Minibinder variants against a fungal thioredoxin domain

The target is a thioredoxin domain-containing protein from Agaricomycetes, and the sequence may represent just one domain of it. The site spans its N-terminal strand, the short helix after it, and neighboring loops and helices.

Target sequence: MPLYTASSPLEFSSWKDVQEKFVIFYASRDREGKMWCPDCRDVEDTVERTFAGADAPPALIIYVGQKPEWKAASNHFRDAPWYIEAIPTIVRVKDATEDARLVEGDIVSQLASFVK

Starting binder, 71 residues: QQASNNANGKNRHYNKFTPEQYQEYMRQLREYWNLRQQLMAVKKKGSGGKYKKRAEELEAQIAALMAKHHQ

A model of the two together, with the target as the first chain:
Amino acid sequence: MPLYTASSPLEFSSWKDVQEKFVIFYASRDREGKMWCPDCRDVEDTVERTFAGADAPPALIIYVGQKPEWKAASNHFRDAPWYIEAIPTIVRVKDATEDARLVEGDIVSQLASFVK
Amino acid sequence: QQASNNANGKNRHYNKFTPEQYQEYMRQLREYWNLRQQLMAVKKKGSGGKYKKRAEELEAQIAALMAKHHQ
């Protein structure tokens, strides 16, 4: 089952700490399980389908915080080495570094090719 | 058999948190965020004297928090 979440957001200091091939940066969820960011909700089905198969590459979901935490310049994932500027963002990891990323509206149309 | 994170000793959850796991994840993120906000506020006030000492204390707290959760 290749779609995972981390037990702590603070165990990641660099891409070297990521074992999965893909990392998905999402808005945090409310008590009903709904992400506050509409763009994140729009890609959720595409992400689930892409990473659902037993042969799919491993992917890690990272929640970046609720809206106030994300909008602050001090958000952990806006800093080096992550430099996440938008959510949702999906990063492809290769050799303990970022290889490429897809952001927001590009995910629905390009994710199938991106994970090949 | 794709348990790569188990081989490295890192804890991973298949896509679904229990409410308790998610609350703990978010508590850690907010703790970090709160320390970072305090540090930014202190640095806006100045770089000398008591503000420098307070910034160094906050930087040490942030470093300790990261070390606690880093492998």
């Amino acid at each position: 089952m290749p779609l995972y979440t981390a037990s702590s957001p603070l165990e990641f200091s660099s891409w070297k700490d990521v074992q999965e091939k893909f990392v998905i940066f999402y808005a945090s969820r409310d008590r009903e399980g709904k992400m506050w960011c509409p763009d994140c909700r729009d890609v959720e089905d595409t992400v689930e389908r892409t990473f659902a198969g037993a042969d799919a590459p491993p992917a890690l979901i990272i929640y970046v915080g609720q809206k106030p935490e994300w909008k602050a310049a001090s958000n952990h994932f806006r800093d080096a080495p992550w430099y996440i500027e938008a959510i949702p963002t999906i990063v492809r990891v290769k050799d303990a570094t970022e290889d490429a990323r897809l952001v927001e509206g590009d995910i629905v149309s390009q994710l199938a090719s991106f994970v090949k | 058999q794709q348990a790569s994170n188990n081989a490295n000793g890192k804890n991973r959850h298949y896509n679904k948190f229990t409410p308790e796991q998610y609350q703990e994840y978010m508590r850690q993120l907010r703790e970090y965020w709160n320390l970072r906000q305090q540090l930014m506020a202190v640095k806006k006030k100045g770089s000398g004297g008591k503000y420098k000492k307070r910034a160094e204390e906050l930087e040490a707290q942030i470093a300790a928090l990261m070390a606690k959760h880093h492998q």

In the starting model, a short binder strand pairs with the target's strand around T5. The binder's first helix runs across target Y63, P9 and H76, and its second helix covers target L10. The structures, and every verdict on whether a change helps, hurts or leaves binding alone, are computed rather than measured. Each round makes two changes to the best design so far, which I call the reference.

Round 1 makes Y32L and W33F in the first helix, where Y32 rests on target L10 and H76, and W33 on target E69 and A72. Predicted binding improves greatly, and this variant becomes the reference. Both smaller side chains keep the same partners, while binder R36 gains contact with target H76 and a hydrogen bond to the backbone of target S74. Binder Q37 loses its bond to that serine. Trimming bulk while staying hydrophobic may let the helix settle better, though neither change can be credited separately.

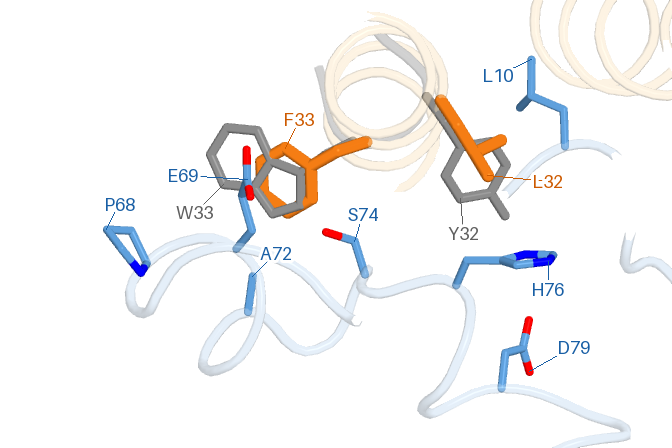
Y32L and W33F, with old side chains in gray, new ones in orange, and target residues including L10, E69, A72 and H76 in blue. These views use one predicted model apiece and draw its polar contacts as dashes; a bond that most other predictions lack is treated as absent in the text.

Round 2 tries Q28E and L32A in the same helix. Q28 hydrogen bonds to target S8 and lies against P9 and L10, while L32 touches target L10 and H76. This binder is predicted to fall far short of the reference. It cannot be placed reliably, so there are no new contacts to read. Plausibly, adding charge and removing hydrophobic cover suits the area around target L10 poorly.

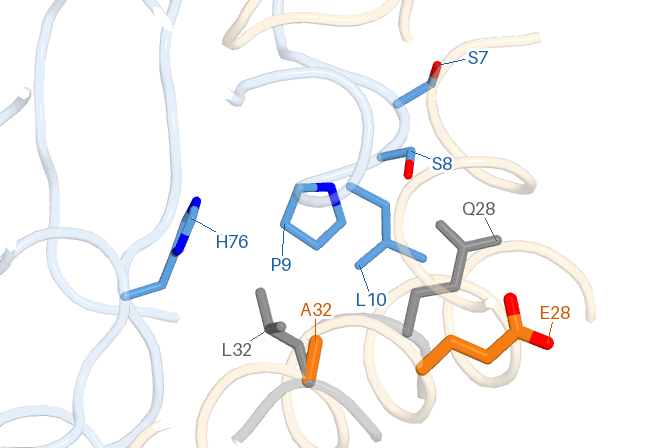
Q28E and L32A laid onto the reference pose, near target S8, P9, L10 and H76.

Round 3 combines H13T in the strand with Y25L in the first helix. H13 pairs its backbone with target T5 and touches S7. Y25 lies along target A6 through P9 and against Y63, whose backbone it hydrogen bonds. In the prediction, these changes sharply reduce binding. No dependable pose emerges, but leucine lacks both the ring and the hydroxyl of tyrosine, which could account for the loss.

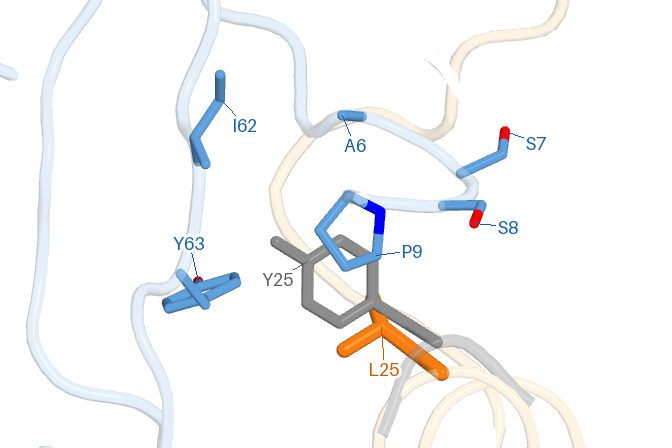
Y25L beside target A6, S7, S8, P9 and Y63.

Round 4 makes Y22V and R30L in the first helix. Y22 leans on target R29 and bonds to its backbone, and binder R30 forms a salt bridge with target E69. The complex is expected to form much less readily. V22 has no lasting contact, L30 only grazes target E69, and contacts with target L3 and Y4 are lost as well. Shorter, nonpolar side chains probably cannot hold this polar edge of the site.

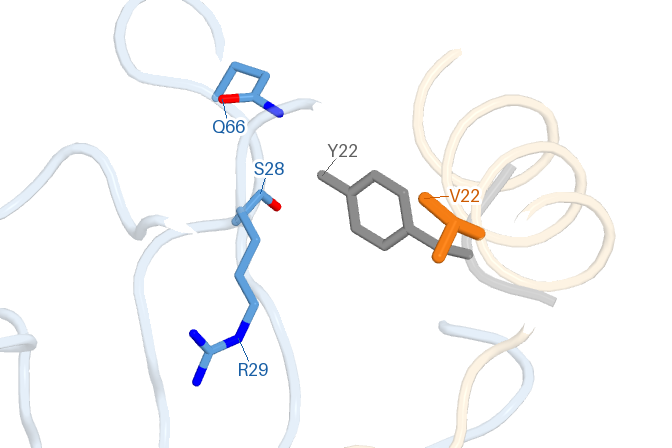
Y22V near target S28, R29 and Q66.

Round 5 pairs L32N with H69L in the second helix. Both original residues touch target L10, and L32 also meets target H76. The modelled complex is strongly destabilized. Its geometry is too uncertain to interpret, though I suspect a polar asparagine is a poor neighbor for the target's leucine.

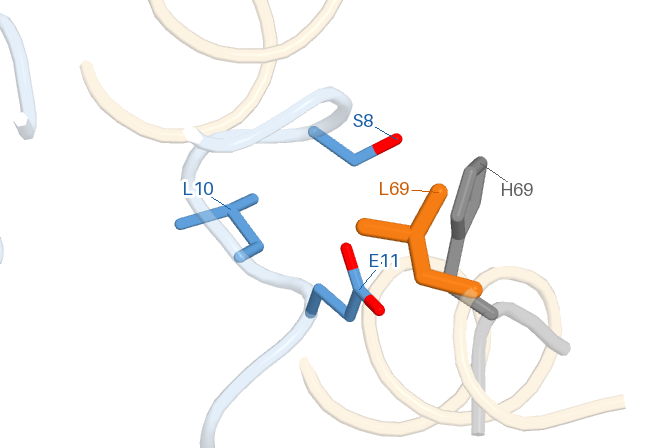
H69L with target S8, L10 and E11.

Round 6 tries N5M and Y25I. N5, in the binder's N-terminal loop, has no regular partner, whereas Y25 sits between target A6 through P9 and Y63. Computed binding deteriorates badly, leaving no trustworthy pose. The tyrosine is the likelier loss, since isoleucine cannot supply its flat surface or a side-chain hydrogen bond.

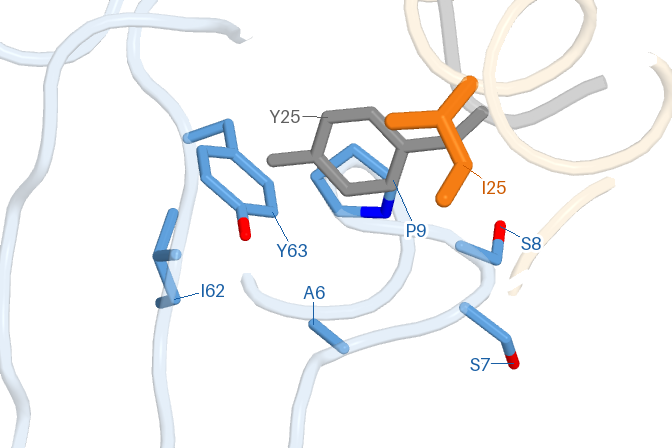
Y25I beside target A6 through P9, I62 and Y63.

Round 7 makes N15A, just after the strand, and M66R in the second helix. N15 touches target M1 and L3, makes backbone hydrogen bonds with L3 and T5, and bonds to E48. Binder M66 rests on target L10 and S13. The variant is predicted to underperform the reference by a wide margin. A15 still contacts target L3 and T5 but loses the L3 backbone pairing and the E48 bond, while R66 bonds to the backbone of target L10 and F12. Trading hydrophobic packing for a charged side chain may be costly, but the two effects cannot be separated.

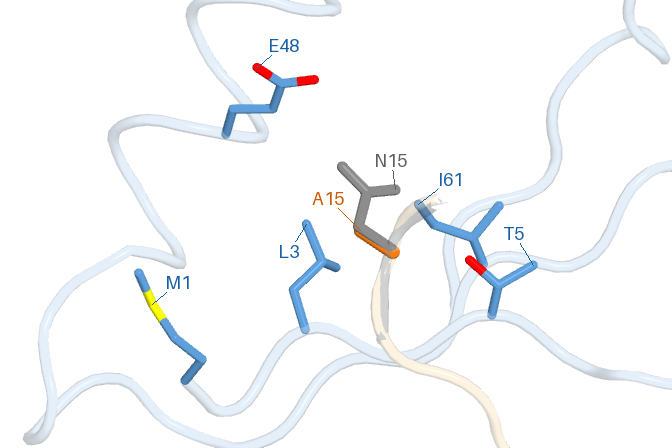
N15A among target M1, L3, T5 and E48.

Round 8 puts S4V and G9S into the N-terminal loop. S4 only brushes target Y4, and G9 has no consistent contact. These changes leave predicted binding essentially unaltered, and the reference stays. Neither new residue engages the target steadily, which suggests that these positions contribute little.

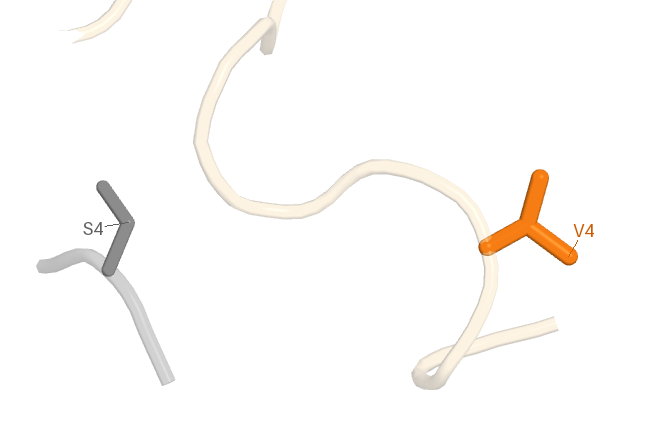
S4V with the old binder laid onto the new pose, and no target residue close enough to draw.

Round 9 makes Y14I in the strand and M40A in the first helix. Y14 lies against target Y4, and M40 against target A73 and S74. The complex is predicted to form more readily, so both changes carry forward. I14 keeps the contact with target Y4, A40 hardly reaches target S74, and binder F17 picks up target S7. These small differences do not really explain the gain.

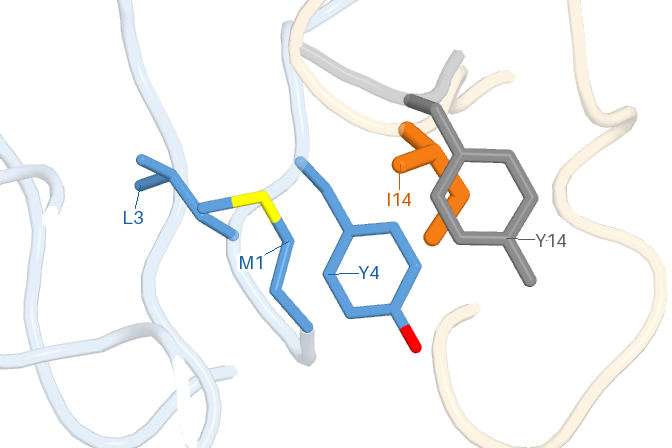
Y14I next to target M1, L3 and Y4.

Round 10 tries R12K in the strand along with H69W. R12 lies against target F12 and L60, bonds to the backbone of D17 and forms a salt bridge with E20. Binder H69 touches target L10. In the model, the complex is destabilized. K12 gives up the arginine's partners for backbone bonding with target S7, binder H13 loses its pairing with target T5, and W69 spreads over target S8, L10 and E11. The strand seems to shift, perhaps because lysine keeps the charge but lacks arginine's broad hydrogen-bonding group.

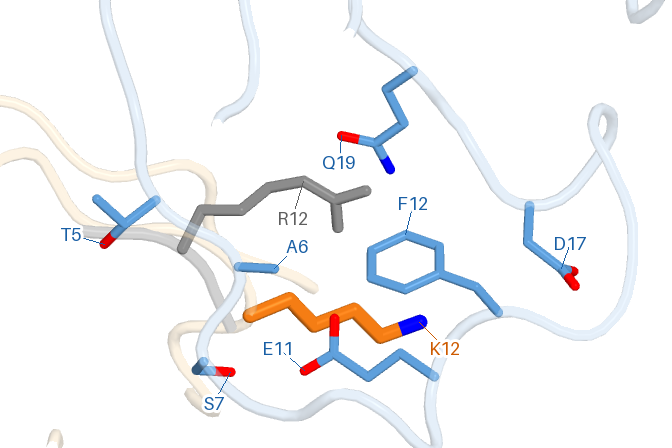
R12K with target T5, S7, F12 and D17.

Round 11 makes F17M, in the loop before the first helix, and L29F within that helix. F17 touches target T5, A6, S7 and Y63, and L29 touches target P9 and V64. The binder's predicted grip tightens, and this becomes the reference. M17 retains only target T5 and Y63, but F29 keeps the leucine's partners and adds target G65, E69 and F77. The ring probably fills space that leucine leaves open, although methionine may contribute too.

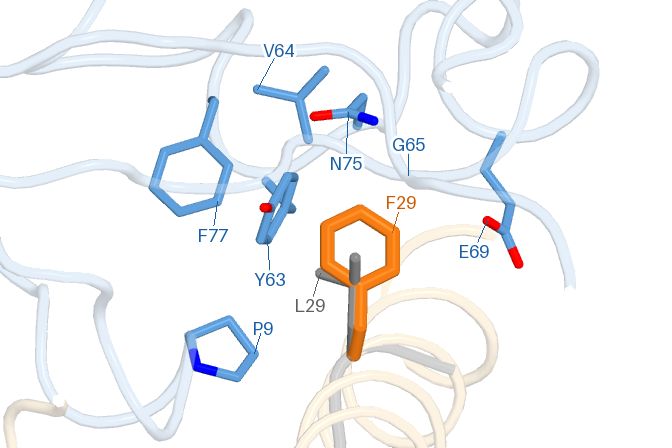
L29F among target P9, V64, G65, E69 and F77.

Round 12 combines N15M with H70N near the binder's C-terminus. N15 touches target M1 and has backbone bonds with L3 and T5, while H70 touches target E11 and hydrogen bonds to D17. Predicted binding remains comparable, so the reference is retained. M15 lies on target M1 and Y4, N70 bonds to the backbone of target L10, and binder I14 now pairs with target T5. The new contacts appear to offset the lost ones.

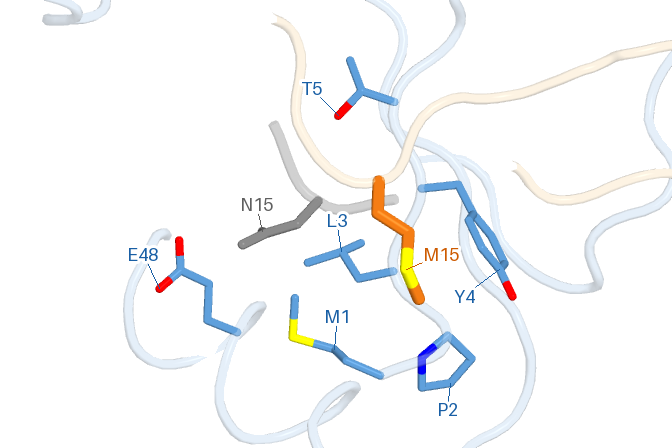
N15M near target M1, L3, Y4 and T5.

Round 13 pairs Y25I with R36S, both in the first helix. Y25 occupies its place by target P9 and Y63. R36 bonds to the backbone of target S74, touches H76 and forms a salt bridge with D79. This binder is computed to perform far below the reference. No reliable arrangement is found, possibly because two separate anchors of the helix go at once.

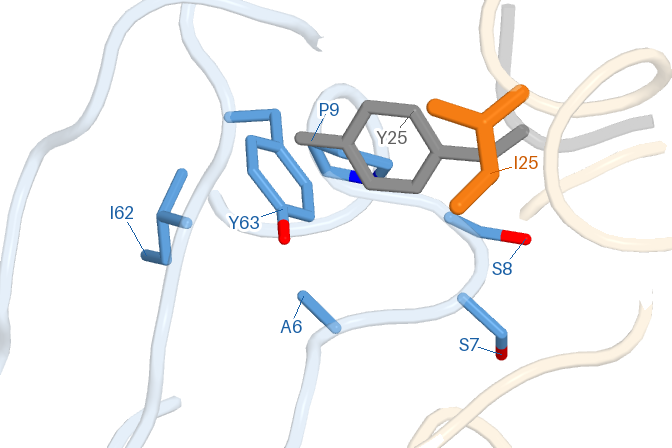
Y25I with target S7, S8, P9 and Y63.

Round 14 tries Y25D and M66Y, replacing the tyrosine that spans target A6 through P9 and Y63, and the methionine on target L10 and S13. Together they greatly reduce predicted binding. Y66 keeps the methionine's partners, but D25 touches only target S7, and binder N15 loses its backbone bonds to the target. A short, charged side chain likely leaves much of the tyrosine's space empty.

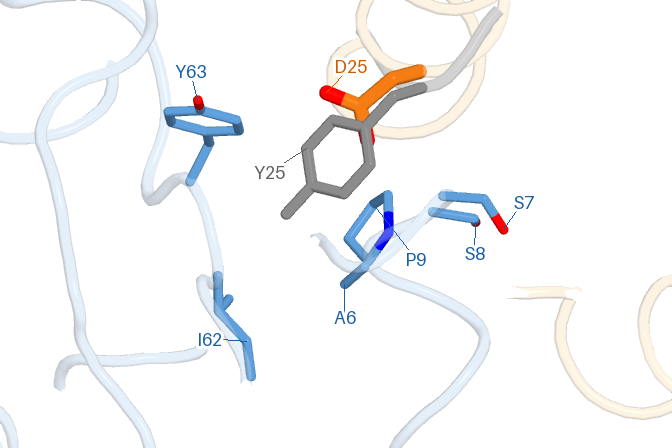
Y25D beside target A6, S7, P9 and Y63.

Round 15 makes K10N in the N-terminal loop together with Q28W. K10 touches target Q19, and Q28 bonds to target S8 while resting on P9 and L10. The complex is expected to form far less readily. N10 has no stable partner, and W28 touches target S8 through E11 without the hydrogen bond. Binder R12, M17 and Y25 each lose some packing, so the bulky ring may be pushing the surfaces apart.

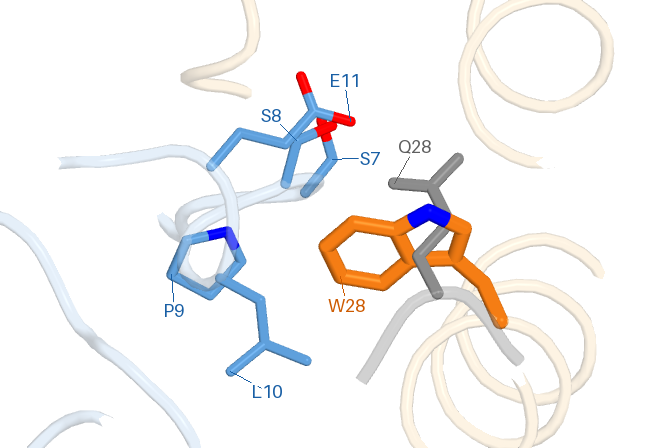
Q28W against target S8, P9, L10 and E11.

Round 16 tries Q28L and R36M, replacing the polar partners of target S8 and of target S74 and D79, respectively. When this is modelled, the complex is less stable. L28 still covers target P9 and L10 but loses the S8 bond, and M36 merely skims target S74, H76 and D79. Similar size apparently does not make up for the lost hydrogen bonds and salt bridge.

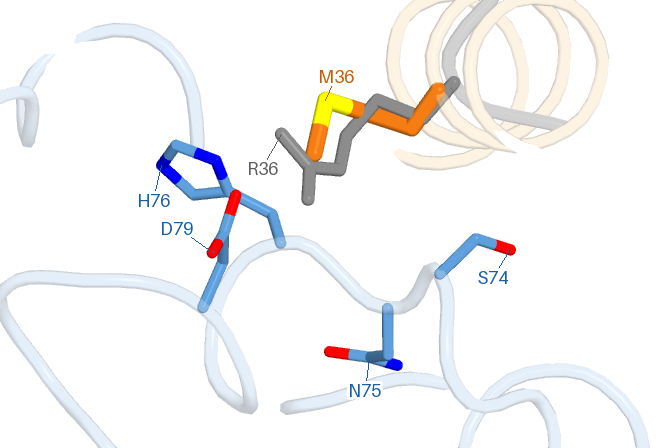
R36M near target S74, H76 and D79.

Round 17 makes I14P and N15A. I14 rests on target Y4, and N15 touches target M1 and has backbone bonds with L3 and T5. The predicted grip stays about as it was, and the reference is unchanged. P14 makes a backbone bond to target T5, and A15 keeps the bonds with target L3 and T5, so this stretch seems to work mainly through its backbone. That points toward M66R as the problem in round 7, though the surrounding sequence differs.

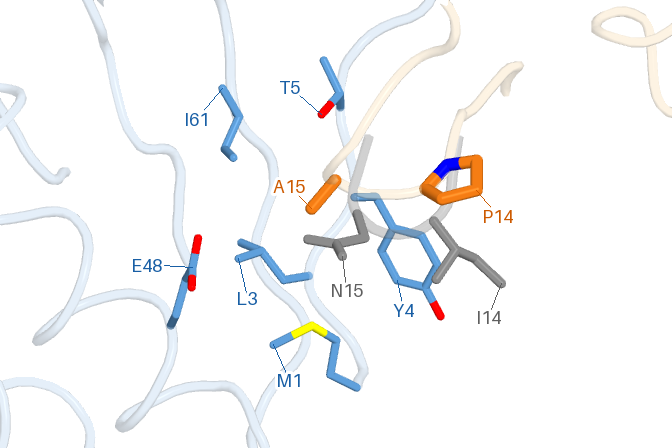
I14P and N15A alongside target M1, L3, Y4 and T5.

The best-ranked design overall is the one from round 11. It carries Y14I, F17M, L29F, Y32L, W33F and M40A, has a confidently modelled interface, and is predicted to bind far better than the start.

Final binder: QQASNNANGKNRHINKMTPEQYQEYMRQFRELFNLRQQLAAVKKKGSGGKYKKRAEELEAQIAALMAKHHQ

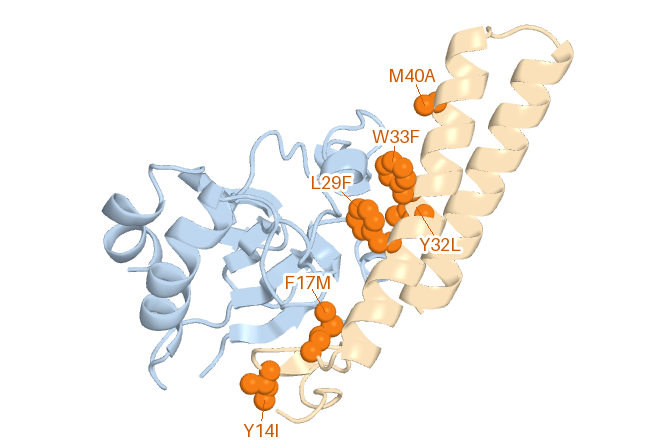
The whole final complex, with the target in pale blue, the binder in pale orange, and side chains that differ from the start as orange spheres.

For this target, the predictions favor a well-fitted hydrophobic center around its P9, L10 and Y63. On the binder, that means tyrosine at 25, phenylalanine at 29, and leucine at 32 alongside phenylalanine at 33, with L65, M66 and H69 covering target L10. Every variant that replaces Y25 fares far worse, although each carries a second change, so preferences at single positions remain inferences.

Around that center, the predictions favor polar side chains with specific partners: R12 for target E20, Y22 for the backbone of target R29, Q28 for target S8, and R36 for target S74 and D79. They also favor intact backbone pairing with the target's N-terminal strand, while allowing some side-chain freedom at binder positions 4, 9, 14, 15 and 70. They argue against aliphatic or acidic residues at 25, alanine or asparagine at 32, acidic or hydrophobic replacements at 28, shortening the polar anchors, and probably arginine at 66.